The target is a peptidase from Streptomyces, possibly a single domain of it.

Target sequence: MTYYAIAPGHQVNVRRGPSTDSELVKVLPQGSSVPIRCQSRGETVSGPCGTTDIWDCIAPGQYVSDAYVKTGSSDFVAARCSG

Starting nanobody, numbered sequentially along the chain: QVQLVESGGGLVQAGDSLRLSCAASGRTLSIAAMAWFRQAPGKEREFVAAILWFIETTYYADSVRGRFTISKDNAKNTVNLRMNSLKSEDTAIYYCAALAGDGASTRFPAKYFQYWGQGTQVTVSS

Structure prediction before any mutation:
């Protein structure tokens, strides 16, 4: 399974769903890497990797905004989440 | 949009304490961090302190570490800067700033912050 680094020098919130209105599950510290199980569109977020409405499902019920994940792409890099 | 209003500045003597407040309104749920910056006459704006919005981890410039304390009041959506043992070198306009997003840097260059207050003057006389 491919892991992607969180933007260098950044930490990122992990949310229950693909929005900042969703429950905060935990915070990933700087230096973290995450798998992307699937991706969804959600709230638009600005971050170090750009402005995007793409969210990465990293585990069941755990989403991070793609604006903080170094995928090397501004587009989807994994399958869309079933939803 | 987030709106920031600073208060609490003034003229004090060296060695005194002062408390600055920054009230945030608008879409405060999207704030990832709040920070204080300051600018003395003829100098560039410099980082003073930051607090991460949700986990409340704090960061300080070396020049203020141990003297200044940043804290958050969740009930009032305010961030406070308690400044103890003030020195003449602390004289500056102090600006509150907010970083929007869903994560934060451990470094806080001014260019990362999207929202700024009008500033409040702190003057420390000897």
């Amino acid at each position: 399974m491919t892991y992607y680094a969180i933007a260098p020098g950044h930490q990122v919130n992990v949310r229950r769903g693909p929005s900042t209105d969703s429950e905060l599950v935990k915070v990933l510290p700087q230096g973290s890497s995450v798998p992307i199980r699937c991706q969804s569109r959600g709230e638009t977020v600005s971050g170090p990797c750009g402005t995007t409405d793409i969210w990465d499902c990293i585990a069941p019920g755990q989403y991070v905004s793609d604006a903080y994940v170094k995928t090397g792409s501004s587009d989807f890099v994994a399958a869309r989440c079933s939803g | 949009q987030v709106q920031l209003v600073e208060s609490g500045g003034g003229l004090v003597q060296a060695g005194d304490s002062l408390r600055l407040s920054c009230a945030a309104s608008g879409r405060t749920l999207s704030i990832a961090a709040m920070a204080w910056f300051r600018q003395a006459p003829g100098k560039e704006r410099e980082f003073v302190a930051a607090i991460l919005w949700f986990i409340e981890t704090t960061y300080y410039a070396d020049s203020v570490r141990g003297r200044f304390t940043i804290s958050k009041d969740n009930a009032k959506n305010t961030v406070n800067l308690r400044m103890n043992s003030l020195k003449s070198e602390d004289t500056a306009i102090y600006y509150c700033a907010a970083l929007a997003g869903d994560g934060a840097s451990t470094r806080f260059p001014a260019k990362y912050f999207q929202y700024w207050g009008q500033g409040t003057q702190v003057t420390v006389s000897s």

Every structure here is computed, and every verdict on binding comes from a predicted interface rather than a measurement.

What does S105G, in the binder's CDR3, do to the starting design?

Result: Predicted affinity rises, and the variant becomes the incumbent. Ser105 hydrogen-bonds to the backbone of target Gly9 and rests against His10, whereas glycine only grazes these loop residues. Since the gain comes despite lost contacts, a small, flexible residue may let CDR3 settle more comfortably.

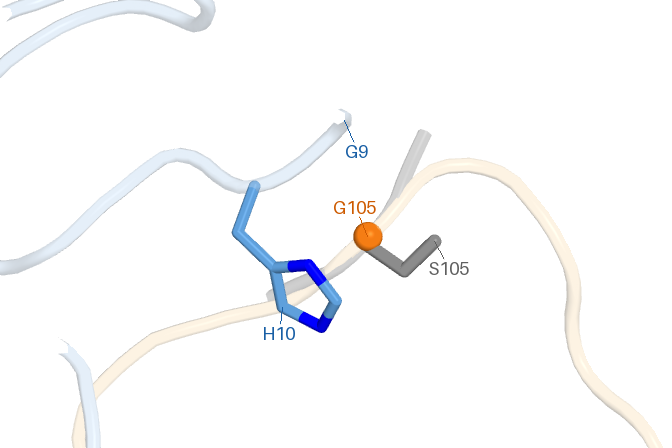
S105G beside target Gly9 and His10, with the old side chain in gray, the new one in orange and target residues in blue. In every panel, a dashed line is a polar contact in that particular model; only those that persist from model to model count as bonds in the text.

How do L29K in CDR1 and I55V in CDR2 fare together?

Result: The variant ranks better, and both substitutions are kept. Leu29 lies against target Asp21, while lysine lightly brushes Arg15, Thr20 and Asp21, a polar patch that may suit it more. The shorter Val55 retains isoleucine's hydrophobic contact with target Val27 but gives up Gln11. Neither substitution can be credited alone.

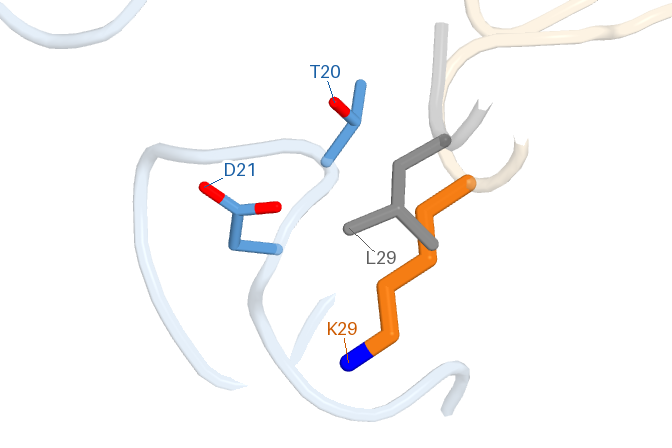
L29K with target Thr20 and Asp21.

What happens with T106S in CDR3?

Result: Predicted binding is essentially unchanged, so Thr106 stays. In the incumbent, threonine makes only glancing contact with target Gly9 and Gln30, and serine keeps just the touch on Gly9. The extra methyl group seems to contribute little.

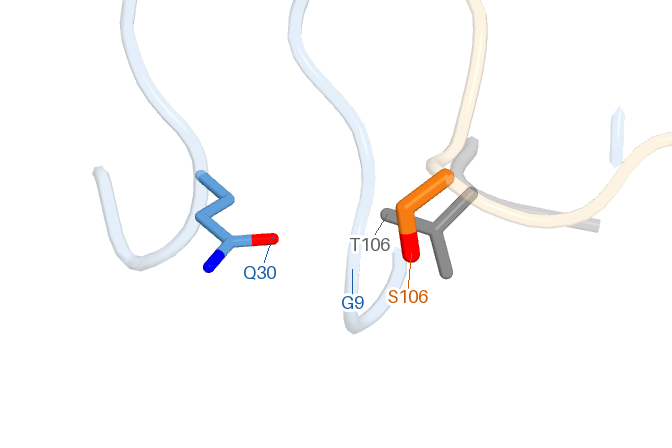
T106S with target Gly9 and Gln30.

What comes of pairing S30F in CDR1 with D102I in CDR3?

Result: Predicted affinity falls sharply, and neither is kept. Ser30 only skims target Thr20, but Asp102 forms a salt bridge with Arg15, hydrogen-bonds to Asn13 and Tyr68, and sits against Thr20. The variant cannot be placed reliably on the target. Putting a hydrophobic residue in that polar site is a plausible cause, though the bulky Phe30 could also contribute.

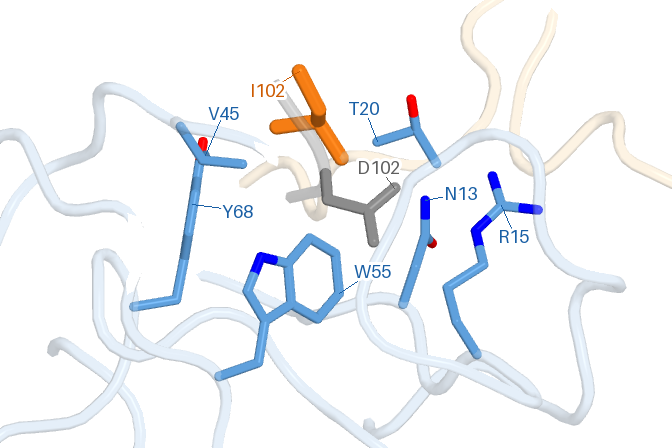
D102I among target Asn13, Arg15, Thr20, Val45, Trp55 and Tyr68.

How does D102S fare on its own?

Result: It ranks far worse than the incumbent and is dropped. Serine preserves the backbone-to-backbone hydrogen bond with target Asn13 and leans on Tyr68, but loses the Arg15 salt bridge and aspartate's remaining hydrogen bonds. Polarity alone appears insufficient, and the site probably needs the carboxylate's charge and reach.

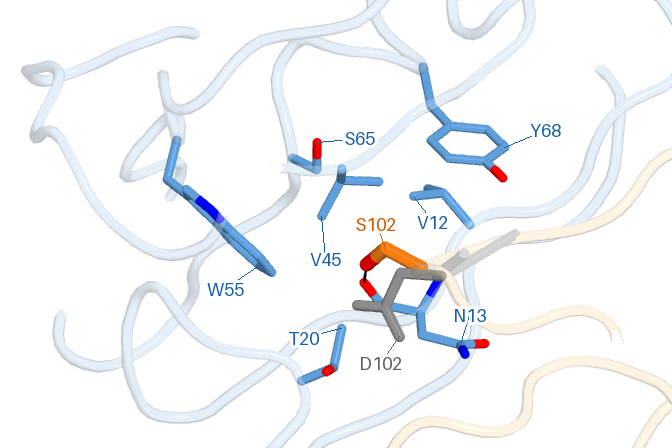
D102S with nearby target residues, including Asn13, Thr20 and Tyr68.

What is the effect of G105Q in CDR3?

Result: Predicted binding is greatly reduced, so Gly105 remains. Glutamine presses against target His10, which glycine only grazes. Elsewhere, binder Arg27 loses its bonds to target Thr20 and Asp21, and binder Leu52 leaves target Gln11. A new salt bridge from binder Lys29 to target Asp21 does not compensate. With glycine ahead of both serine and glutamine, the likely explanation is that a side chain here nudges the binder out of position.

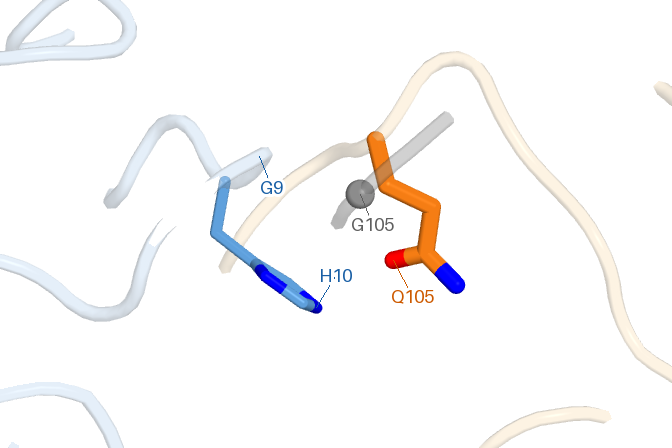
G105Q next to target Gly9 and His10.

How does the design respond to R27A in CDR1?

Result: Predicted affinity decreases steeply, and the incumbent stands. Arg27 forms salt bridges with target Asp21 and Glu43 and a hydrogen bond with Thr20. Alanine can supply none of these, and no dependable binding pose emerges. The long, positively charged side chain seems to anchor CDR1 to these acidic loops.

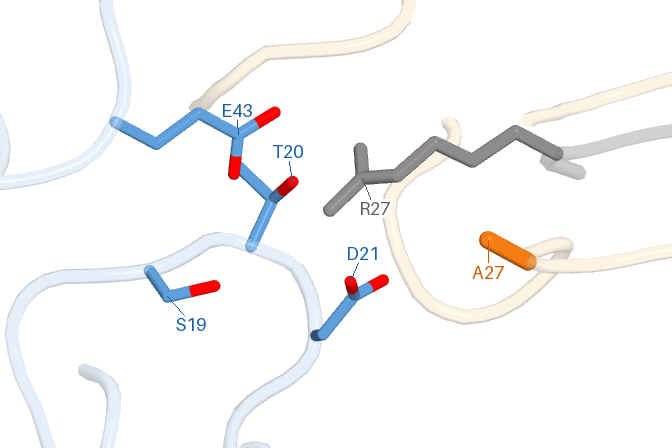
R27A with target Ser19, Thr20, Asp21 and Glu43.

What about G103N in CDR3?

Result: The variant ranks much worse and is set aside. Gly103 hydrogen-bonds through its backbone to target Tyr68, while the asparagine variant has no convincing placement. There may be no room for a side chain, or the loop may need a backbone shape that favors glycine.

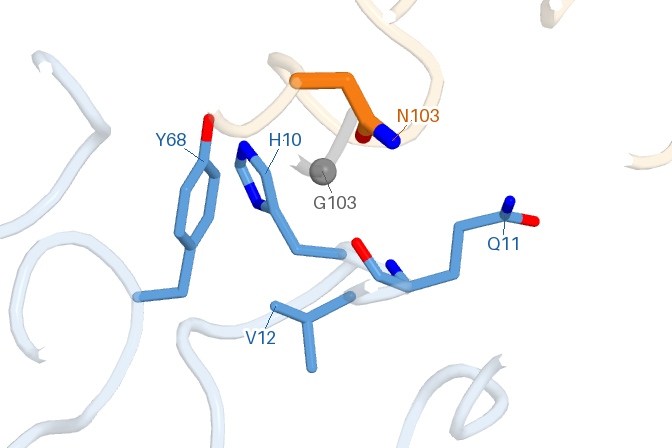
G103N laid onto the earlier design's pose, near target His10, Gln11, Val12 and Tyr68.

Where does M34V, in CDR1, leave the design?

Result: Predicted affinity increases, making this the new incumbent. Neither methionine nor valine has a lasting contact with the target, so contacts do not explain the gain. This position usually faces a nanobody's core, where valine might alter how the loops are supported.

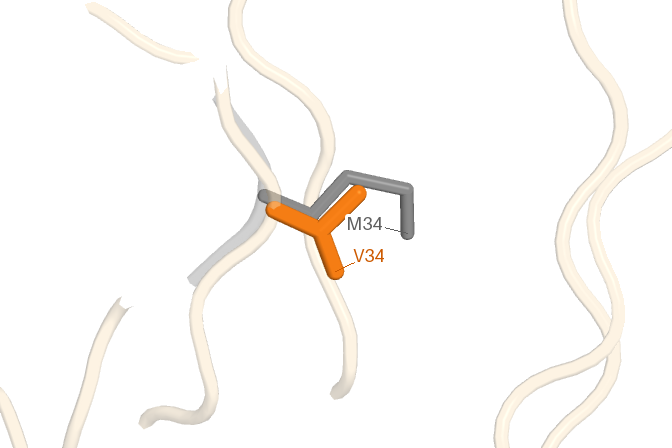
M34V, with no target residue close enough to be drawn.

What follows from Q114N in CDR3?

Result: The variant ranks about the same, and Gln114 is retained. Neither residue engages the target steadily, so shortening this amide side chain presumably leaves the interface alone.

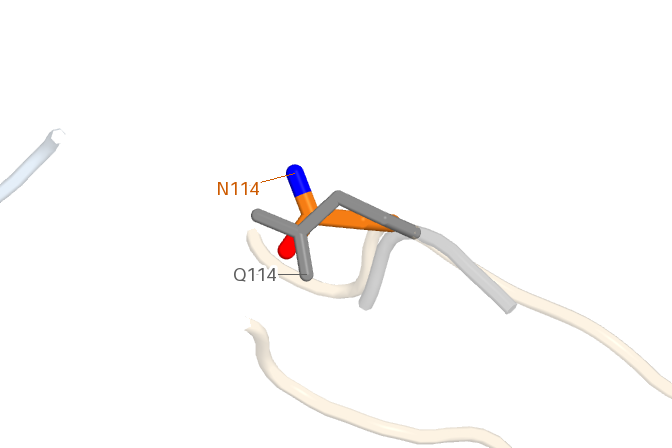
Q114N, with no target residue within drawing range.

What does R107D do in CDR3?

Result: Predicted affinity holds about level, and Arg107 stays. Although the charge is reversed, neither arginine nor aspartate finds a steady partner on the target, which probably explains the tolerance.

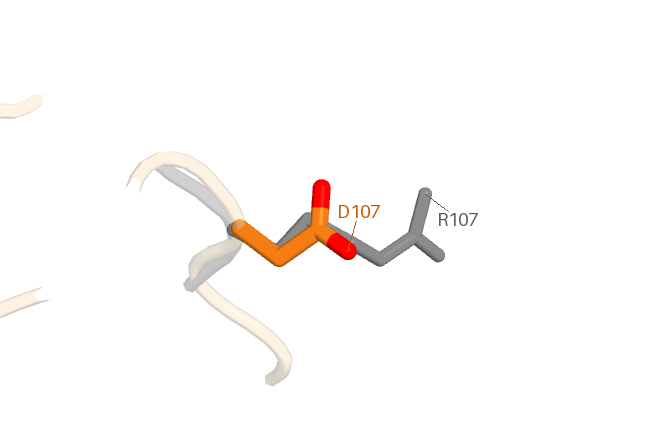
R107D, with no target residue near enough to show.

How does Y112D in CDR3 compare with the incumbent?

Result: Predicted binding is improved, and the substitution is carried forward. Neither tyrosine nor aspartate makes persistent contact with the target. However, binder Thr57 gains a hydrogen bond to target Gln11, and binder Gly105 gains a backbone hydrogen bond to target His10. The benefit may be indirect, through a shift in how the loops sit.

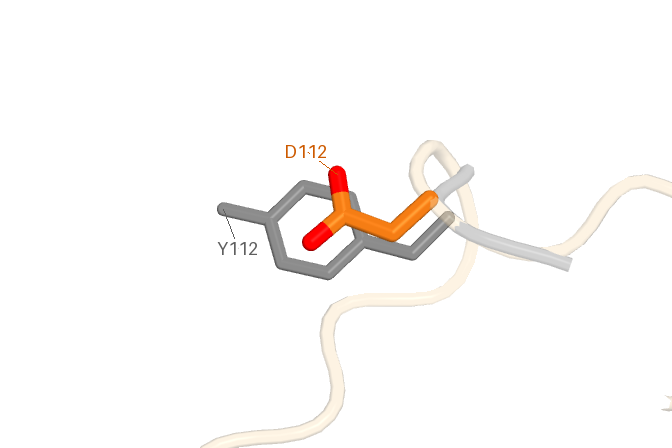
Y112D, with no target residue close enough to appear.

What happens with K29R in CDR1?

Result: There is no real change in predicted affinity, so Lys29 is kept. In the incumbent, Lys29 has a backbone hydrogen bond with target Arg15. Arginine preserves it, and also lies against Asp21 and hydrogen-bonds to that residue's backbone. The added contacts bring no evident benefit, perhaps because they compete with water.

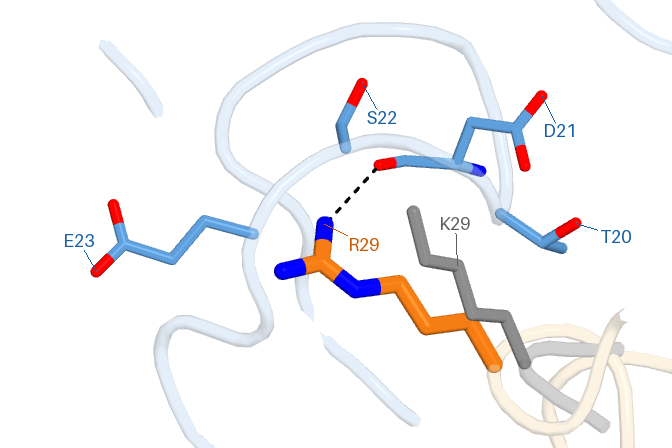
K29R alongside target Thr20, Asp21, Ser22 and Glu23.

How do G101Y and G103A fare together in CDR3?

Result: Predicted affinity falls a long way, and both are discarded. Gly101 sits lightly against target Thr20, Val45 and Tyr68, and Gly103 has its backbone bond to Tyr68. The variant's position on the target is left uncertain. Crowding or reduced flexibility around binder Asp102 would fit both this result and G103N, but the two substitutions' effects cannot be separated.

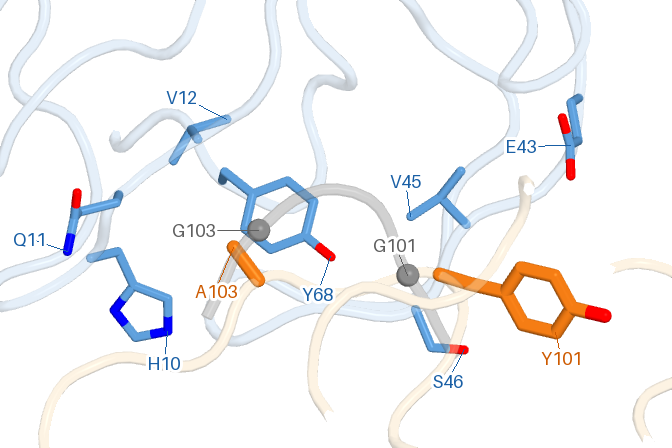
G101Y and G103A laid onto the earlier design's pose, near target residues including Gln11, Val45 and Tyr68.

What is the outcome of D102G in CDR3?

Result: This variant ranks far worse, and Asp102 remains. Of aspartate's contacts, only the backbone pairing with target Asn13 survives, and the hydrogen bonds from binder Thr57 and Gly105 also disappear. Binder Lys29 and Phe54 now rest on target Asp21 and Arg15 respectively, without making up the loss. As with serine, the missing carboxylate is the likely cause.

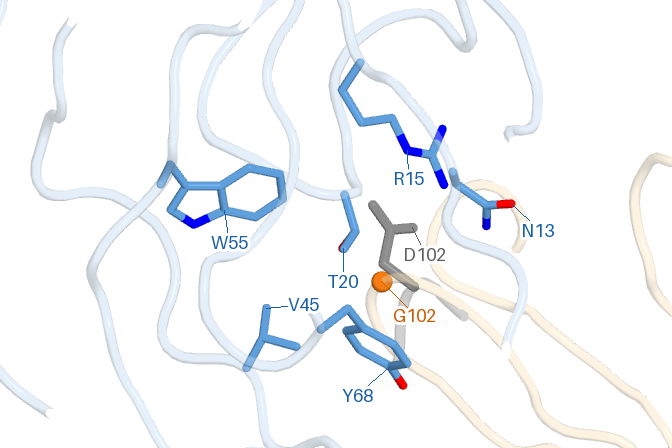
D102G among target Asn13, Arg15, Thr20, Val45, Trp55 and Tyr68.

What does F54P do in CDR2?

Result: Predicted affinity decreases greatly, so Phe54 is retained. Its ring lies across target Asn13 and Leu24, whereas proline contacts Leu24 and Val27. Binder Lys29, Thr57 and Gly105 lose their hydrogen bonds to target Arg15, Gln11 and His10 respectively. Proline may cover the surface less well, distort the loop, or both.

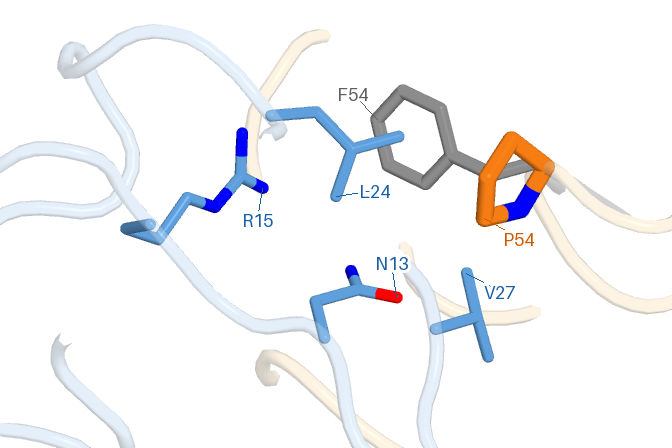
F54P with target Asn13, Arg15, Leu24 and Val27.

The best design overall carries L29K, M34V, I55V, S105G and Y112D. It ranks far better than the start, and its interface is predicted with confidence.

Final sequence: QVQLVESGGGLVQAGDSLRLSCAASGRTKSIAAVAWFRQAPGKEREFVAAILWFVETTYYADSVRGRFTISKDNAKNTVNLRMNSLKSEDTAIYYCAALAGDGAGTRFPAKDFQYWGQGTQVTVSS

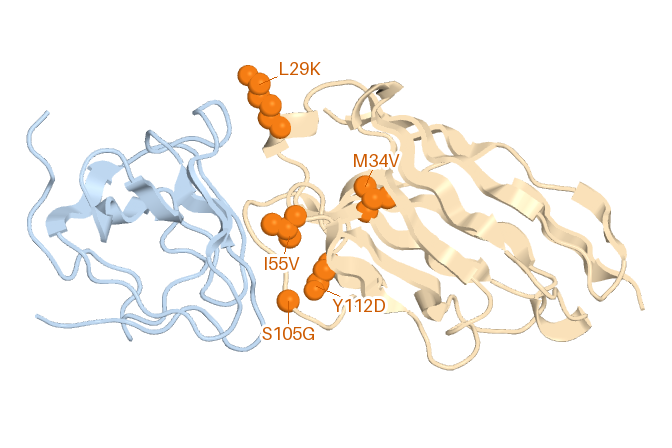
The whole final complex, with the target in pale blue, the binder in pale orange and side chains that differ from the start as orange spheres.

For this target, the predictions favor a binder with two charged anchors: aspartate at 102, meeting target Arg15 and Asn13, and arginine at 27, meeting target Asp21, Glu43 and Thr20. They also favor a slim CDR3 with glycine at 103 and 105, allowing the backbone of binder residues 102 to 105 to hydrogen-bond with target Asn13, Tyr68, Gln11 and His10.

In CDR2, the favored arrangement puts phenylalanine at 54 over target Leu24 and Asn13, with a compact hydrophobic residue at 55 against target Val27. Binder Leu52 and Thr57 meet target Gln11, and binder Tyr59 hydrogen-bonds to target Gln30. Lysine and arginine serve about equally at binder position 29, and positions 106, 107 and 114 tolerate the substitutions tried. Away from the interface, Val34 and Asp112 are preferred, probably for indirect reasons.

The predictions argue against removing either charged anchor, adding bulk around Asp102 or at position 105, and replacing Phe54 with proline.